A glutamate on a short helix marked the binding site on the target, a 4Fe-4S ferredoxin-type domain-containing protein from Veillonella. Its negative charge lay beside a largely nonpolar patch of cysteine, proline, valine and isoleucine residues. Variants of a 93-residue minibinder were ranked against this site, each made from and compared with the best design up to that point, termed the current lead. All structures and effects on binding were computed, and none was measured.

Target sequence: MGNLKFDIDDTCVKCGACAEDCPVQCITEGTTKFIIGNGCISCGDCYSICPVGAVQMHKLLKDRTGLY

Starting design: SPERSAMIAKIMRIMIPGVREAKKLLDQGKVDDAANFLRNLANEKAKNLSKKEAKVLRIIAKRLADFIRDNGGKVSKHEMLHHVRGTIRELAQ

Modelled complex:
């Protein structure tokens, strides 16, 4: 799980479900969408709760930093 | 569609604070109060919505209230939000 990264794309409707559900409260409201911050523990709750599918999941390679 | 996204946004903006308040009541052991609060919230907020949006909101609130009661109030905020998400995905075209 720690090798996953989540971000929120521009289909976000700014409903706040992801921020409300985040167990470490690392998601904040930006101007056009919510933003996942550096405190993320990669639990995936935001991904599972988004009603419009705006949260995207990416796999990171631990021995390299170029896959974002 | 823009219409679907706008409806989801409106309903979720009502339900997120609603779930937060319902959870506070559940933490106090007030199961029926939490369920009643959600149904009343939907009826009050429906006045500012289109006919379709109001119908969807009322269904979401009723099903969440039933879910809370069926589980004796032993539900997390995550479970309530997930339940709302499931219902709105089902009802939004």
């Amino acid at each position: 799980m720690g090798n996953l990264k989540f971000d929120i794309d521009d289909t976000c409707v700014k409903c706040g479900a992801c921020a409300e559900d985040c167990p470490v409260q690392c998601i904040t409201e930006g101007t056009t969408k919510f933003i996942i911050g550096n405190g993320c523990i990669s639990c995936g709750d935001c991904y599972s709760i988004c009603p419009v599918g705006a949260v995207q999941m990416h796999k990171l390679l631990k021995d390299r930093t170029g896959l974002y | 569609s823009p219409e679907r996204s706008a409806m989801i946004a409106k309903i979720m903006r009502i339900m997120i604070p609603g779930v937060r308040e319902a959870k506070k009541l559940l933490d106090q052991g007030k199961v029926d109060d939490a369920a009643n609060f959600l149904r009343n919230l939907a009826n009050e907020k429906a006045k500012n919505l289109s006919k379709k949006e109001a119908k969807v909101l009322r269904i979401i609130a009723k099903r969440l209230a039933d879910f809370i009661r069926d589980n004796g109030g032993k539900v997390s905020k995550h479970e309530m939000l997930h339940h709302v998400r499931g219902t709105i995905r089902e009802l939004a075209q």

The starting design met the target with two helices. On binder helix 1, I8, A9, M12 and I16 covered target V13, C15, A17, P51 and V52, while binder R13 hydrogen-bonded to the target backbone and binder R20 paired with the glutamate, target E20. On helix 4, binder K77, H78, L81, H82 and R85 spanned target E20, D21 and the stretch from S48 to P51.

Trial 1 introduced I16V in helix 1, where the isoleucine had rested against target A17 and E20. The mutation was predicted to be beneficial, and the variant became the current lead. The valine kept both contacts and added target G16. Because glycine has no side chain, a shorter branched residue may have allowed a closer fit to the target backbone there.

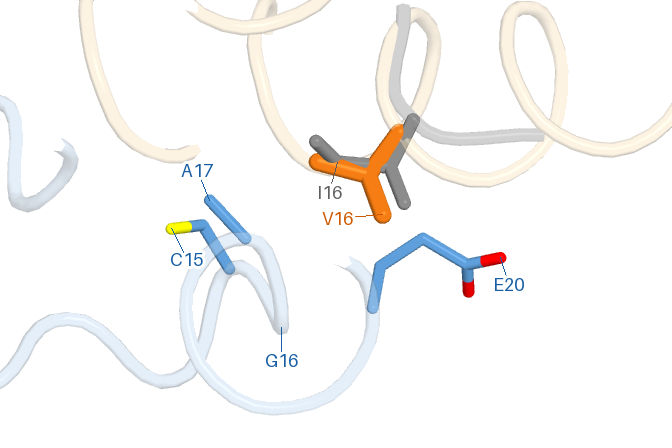
Binder I16V is shown with target C15, G16, A17 and E20, with the old side chain in gray, the new one in orange and target residues in blue. Here and below, any dashes link polar atoms that lie close in one sampled model; a bond that most other predictions lack is treated as absent in the text.

Trial 2 combined S5W in helix 1 with L81M in helix 4. The serine had only grazed target V13 and V52, whereas the leucine had packed against target E20, D21 and I49. The pair was expected to reduce affinity and was dropped. The tryptophan reached target T11 and V52, and the methionine exchanged target D21 for A17. Either the bulk of the indole or the flexibility of methionine could have been responsible, as the mutations were not separated.

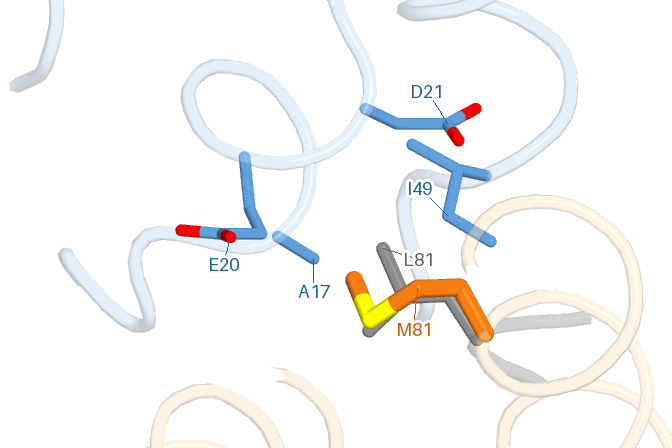
Binder L81M is shown with target A17, E20, D21 and I49.

In trial 3, M12G and R20N were made together in helix 1. The methionine had lain against target C15 and P51, and the arginine had formed a salt bridge with target E20. This variant was predicted to bind far more weakly than the current lead. It could not be placed reliably on the target, so no new contacts were assigned. It had probably given up both nonpolar packing and a charge pair, and glycine may also have loosened the helix.

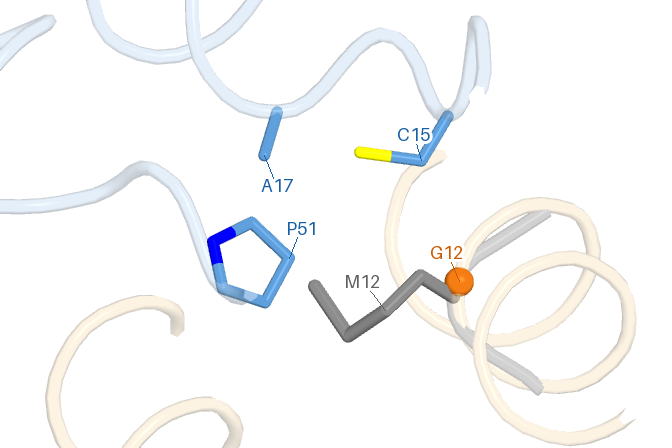
Binder M12G is overlaid on the earlier design's pose, beside target C15, A17 and P51.

Trial 4 tested M12E alone, replacing the same contact with target C15 and P51. The calculation strongly disfavored it and gave no dependable model of the complex. Glutamate is similar to methionine in length, so the likely problem was chemical: a carboxylate would have to shed water to sit against cysteine and proline, with no positive partner to compensate.

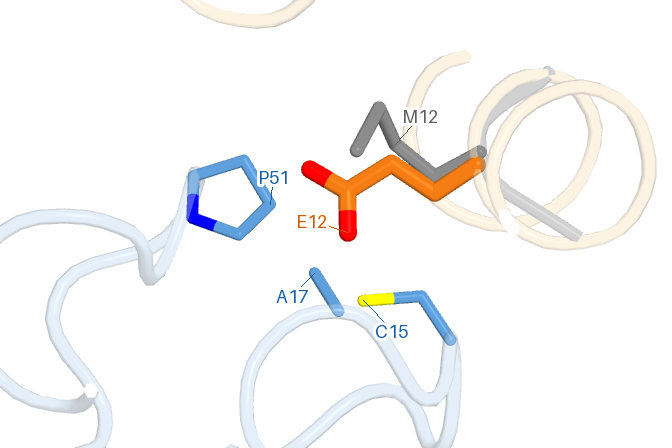
Binder M12E is superimposed on the earlier design's pose, with target C15, A17 and P51.

Trial 5 paired R13W with R20H. In the current lead, binder R13 had hydrogen-bonded to the backbone of target V13 and touched C15, while binder R20 had paired with target E20. The combination was predicted to be strongly deleterious, and its binding geometry was uncertain. Neither ring offers the reach or steady positive charge of arginine, which plausibly cost polar contacts, although the share of each mutation was unknown.

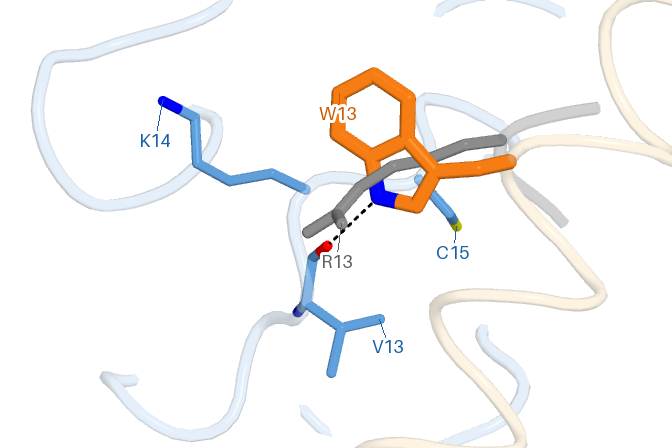
Binder R13W is shown with target V13, K14 and C15.

In trial 6, the single mutation R20Q replaced the arginine that had packed and formed a salt bridge with target E20. It was expected to reduce affinity sharply and was not kept. No trustworthy arrangement of the complex emerged. Since glutamine can hydrogen-bond but is shorter and uncharged, the result suggested that polarity alone was insufficient opposite this carboxylate.

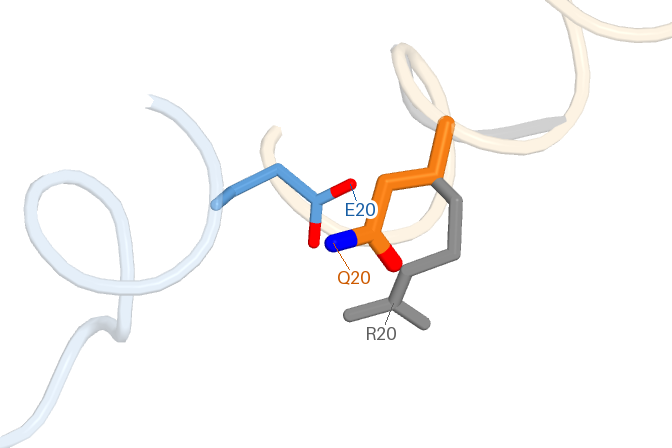
Binder R20Q is laid onto the earlier design's pose, opposite target E20.

Trial 7 reversed a charge on helix 1 with E21K, at a binder glutamate that had no persistent contact with the target. The change was predicted to be neutral, and the current lead stood. The lysine also stayed clear of the target. Extra positive charge apparently offered little without a partner in reach, even one position away from binder R20.

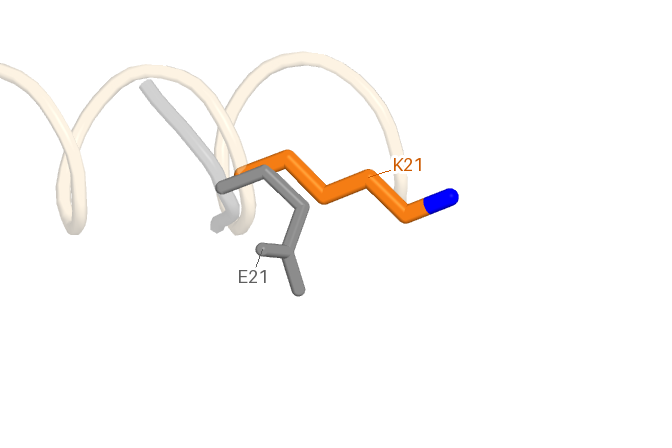
Binder E21K is shown with no target residue close enough to be drawn.

Trial 8 made R13Y, at the arginine that had engaged the backbone of target V13 and lain against C15. The variant was predicted to bind more weakly and was set aside. The tyrosine merely brushed target K14 and C15. On helix 4, binder H82 gained a hydrogen bond to target D21, but binder R85 and R89 lost theirs to the backbone of target S48 and P51, respectively. The rigid ring seemed unable to replace the arginine's hydrogen bond, and the whole binder may have shifted as a result.

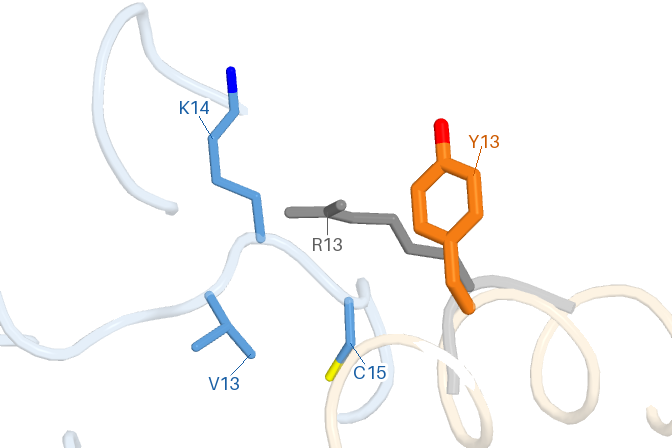
Binder R13Y appears beside target V13, K14 and C15.

Trial 9 placed H82R in helix 4, where the histidine had packed against target I49. Predicted affinity was essentially unchanged, and the mutation was not carried forward. The arginine retained that contact and hydrogen-bonded to the backbone and side chain of target S48, while binder H78 and R85 gained packing with target D45 and C50, respectively. The cost of ordering and desolvating a long charged side chain may have offset these additions.

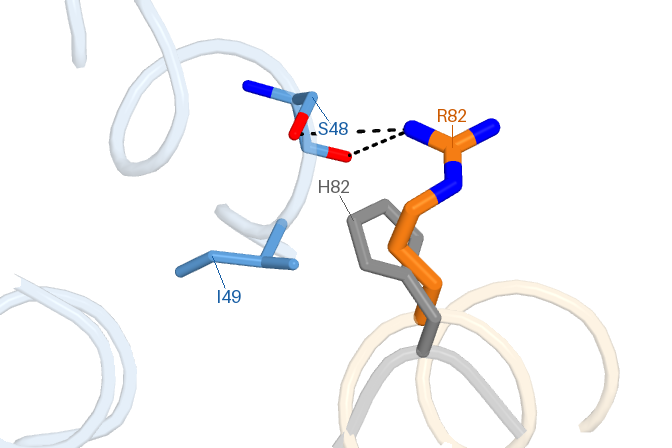
Binder H82R is shown with target S48 and I49.

In trial 10, S5M replaced the serine that had lightly touched target V13 and V52. The calculation neither favored nor disfavored it, so the serine stayed. The methionine settled against target V52, as the tryptophan had in trial 2. Added nonpolar contact at this edge of the interface therefore appeared to be worth little.

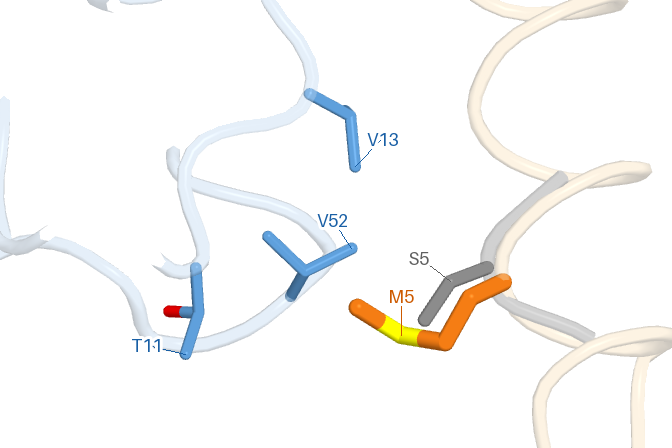
Binder S5M is drawn with target T11, V13 and V52.

Trial 11 introduced I88V at a helix 4 position with no lasting target contact. The mutation was expected to enhance affinity and joined I16V in the current lead. The valine did not engage the target either, but nearby binder R85 gained a hydrogen bond to the backbone of target I49. Removing a methyl group may have subtly changed how helix 4 sat, which would make the effect indirect.

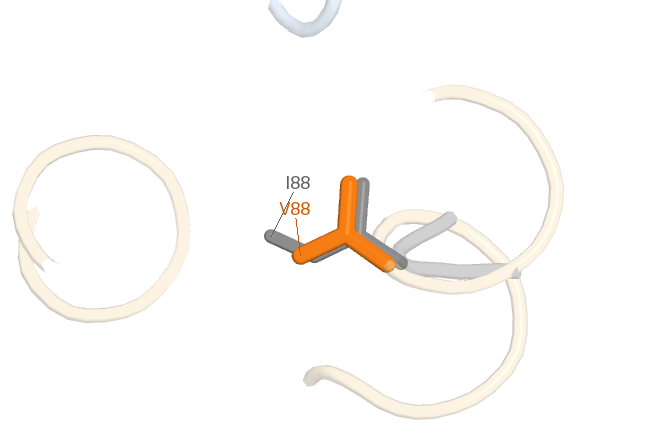
Binder I88V is shown without target residues, none being near enough to draw.

Trial 12 tested R20E, reversing the charge of the arginine that had paired with target E20. It was predicted to be highly deleterious and was rejected. The bound arrangement could not be modelled with confidence. The mutation would have set two carboxylates face to face, and together with R20Q it pointed to a need for a long, positively charged side chain here.

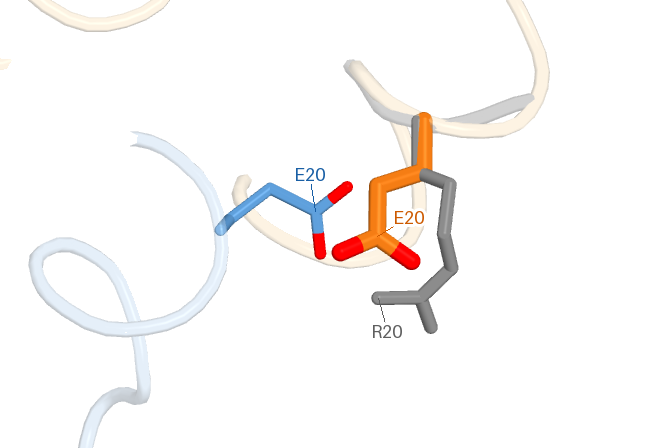
Binder R20E is overlaid on the earlier design's pose, with target E20.

Trial 13 combined I11V in helix 1 with I60T in helix 3, where neither isoleucine had been in regular contact with the target. The pair was favored by the calculation, and both mutations entered the current lead. The new residues also lay outside the interface. The contacts did not explain the gain, and it could not be assigned to either mutation alone.

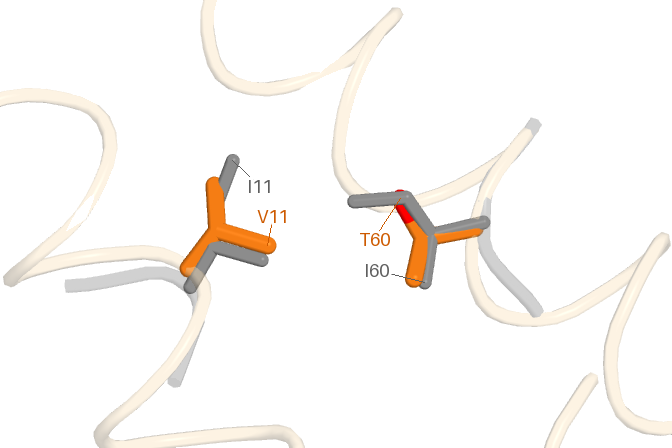
Binder I11V and I60T are shown with no target residue in drawing range.

In trial 14, V16M lengthened the binder side chain that had fitted against target G16, A17 and E20. Weaker binding was predicted, and the valine was retained. The methionine still touched target G16 and A17 but lost E20. As with the original isoleucine, a side chain larger than valine seemed to suit this close approach less well.

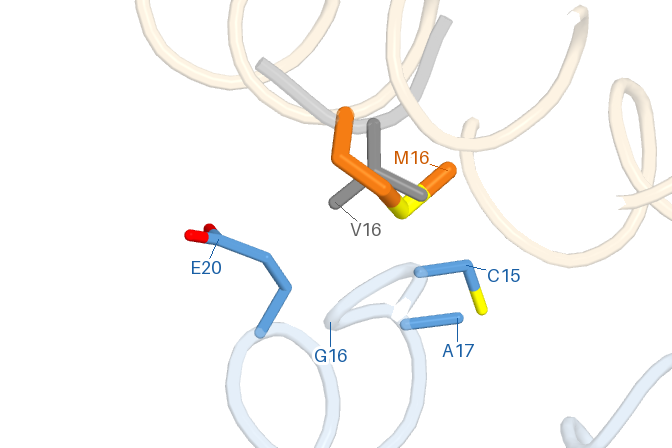
Binder V16M is shown with target C15, G16, A17 and E20.

Trial 15 made R85P in helix 4. The arginine had hydrogen-bonded to the backbone of target S48, I49 and C50 and had packed along I49 and P51. This mutation was disfavored by the calculation and discarded. The proline preserved the packing but none of those hydrogen bonds, although binder H82 gained one to target D21. The likely cost was the loss of a donor for the carbonyls at the end of a target helix, perhaps with added strain from proline in the binder's own helix.

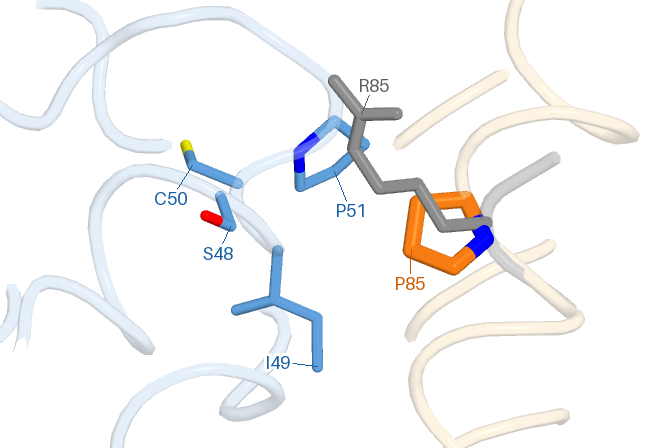
Binder R85P appears with target S48, I49, C50 and P51.

Trial 16 introduced V16N at the valine that had contacted target G16, A17 and E20. The variant was predicted to bind much more weakly, leaving the current lead in place. The asparagine hydrogen-bonded to the backbone of target C15 but packed only against A17. Binder R13 and K77 also gained hydrogen bonds, to the backbone of target K14 and E20, respectively. These apparently failed to repay the lost nonpolar fit and the cost of burying an amide.

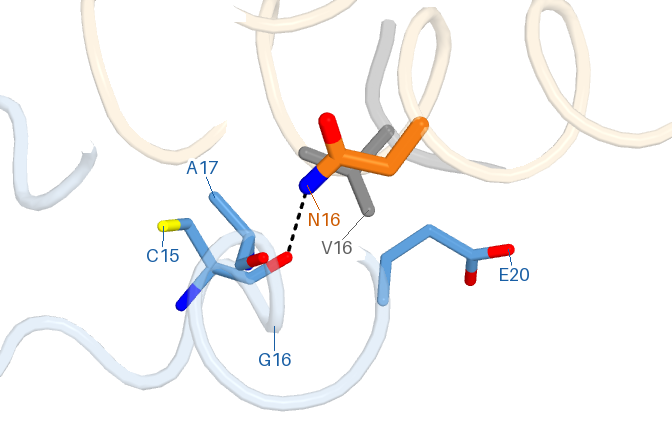
Binder V16N is drawn with target C15, G16, A17 and E20.

In trial 17, A9G removed the helix 1 methyl group that had rested on target V13. The variant was predicted to bind more tightly and became the current lead. The glycine made only faint contact with target V13, while binder R13 gained packing against target K14. The smaller residue may have let the helix settle closer to this loop, outweighing the usual cost of glycine in a helix.

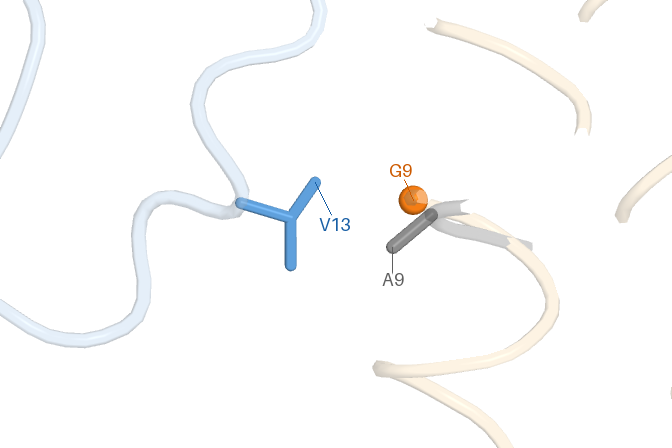
Binder A9G is shown beside target V13.

The best design overall was that of trial 17, which carried A9G, I11V, I16V, I60T and I88V. It was predicted to bind far more tightly than the starting design, and its interface was modelled with confidence.

Final design: SPERSAMIGKVMRIMVPGVREAKKLLDQGKVDDAANFLRNLANEKAKNLSKKEAKVLRITAKRLADFIRDNGGKVSKHEMLHHVRGTVRELAQ

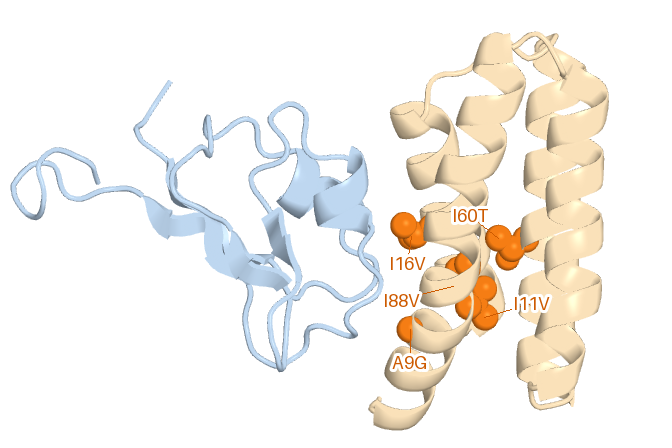
The whole final complex is shown with the target in pale blue, the binder in pale orange and the side chains that differ from the start as orange spheres.

Taken together, the predictions favored a close nonpolar fit bordered by arginines. On binder helix 1, they favored methionine at position 12 against target C15 and P51, a compact valine at 16 over target G16 and A17, and glycine over alanine at 9. Arginine was preferred at binder position 20 for its salt bridge with target E20, and at 13 and 85 it supplied hydrogen bonds to the target backbone. Binder I8 and L81 added nonpolar packing, while K77, H78, H82 and R89 added polar contacts, although of these only H82 was varied alone. Smaller residues off the interface were also favored, at binder position 88 and jointly at 11 and 60.

The predictions argued most strongly against neutralizing or reversing the charge at binder position 20, placing a carboxylate at 12 or placing an amide at 16. They also disfavored a longer side chain at 16, an aromatic ring at 13 and proline at 85. Extra contacts at 5 or 82 brought no computed gain, so the calculation favored preserving the central fit and its flanking arginines over enlarging the interface.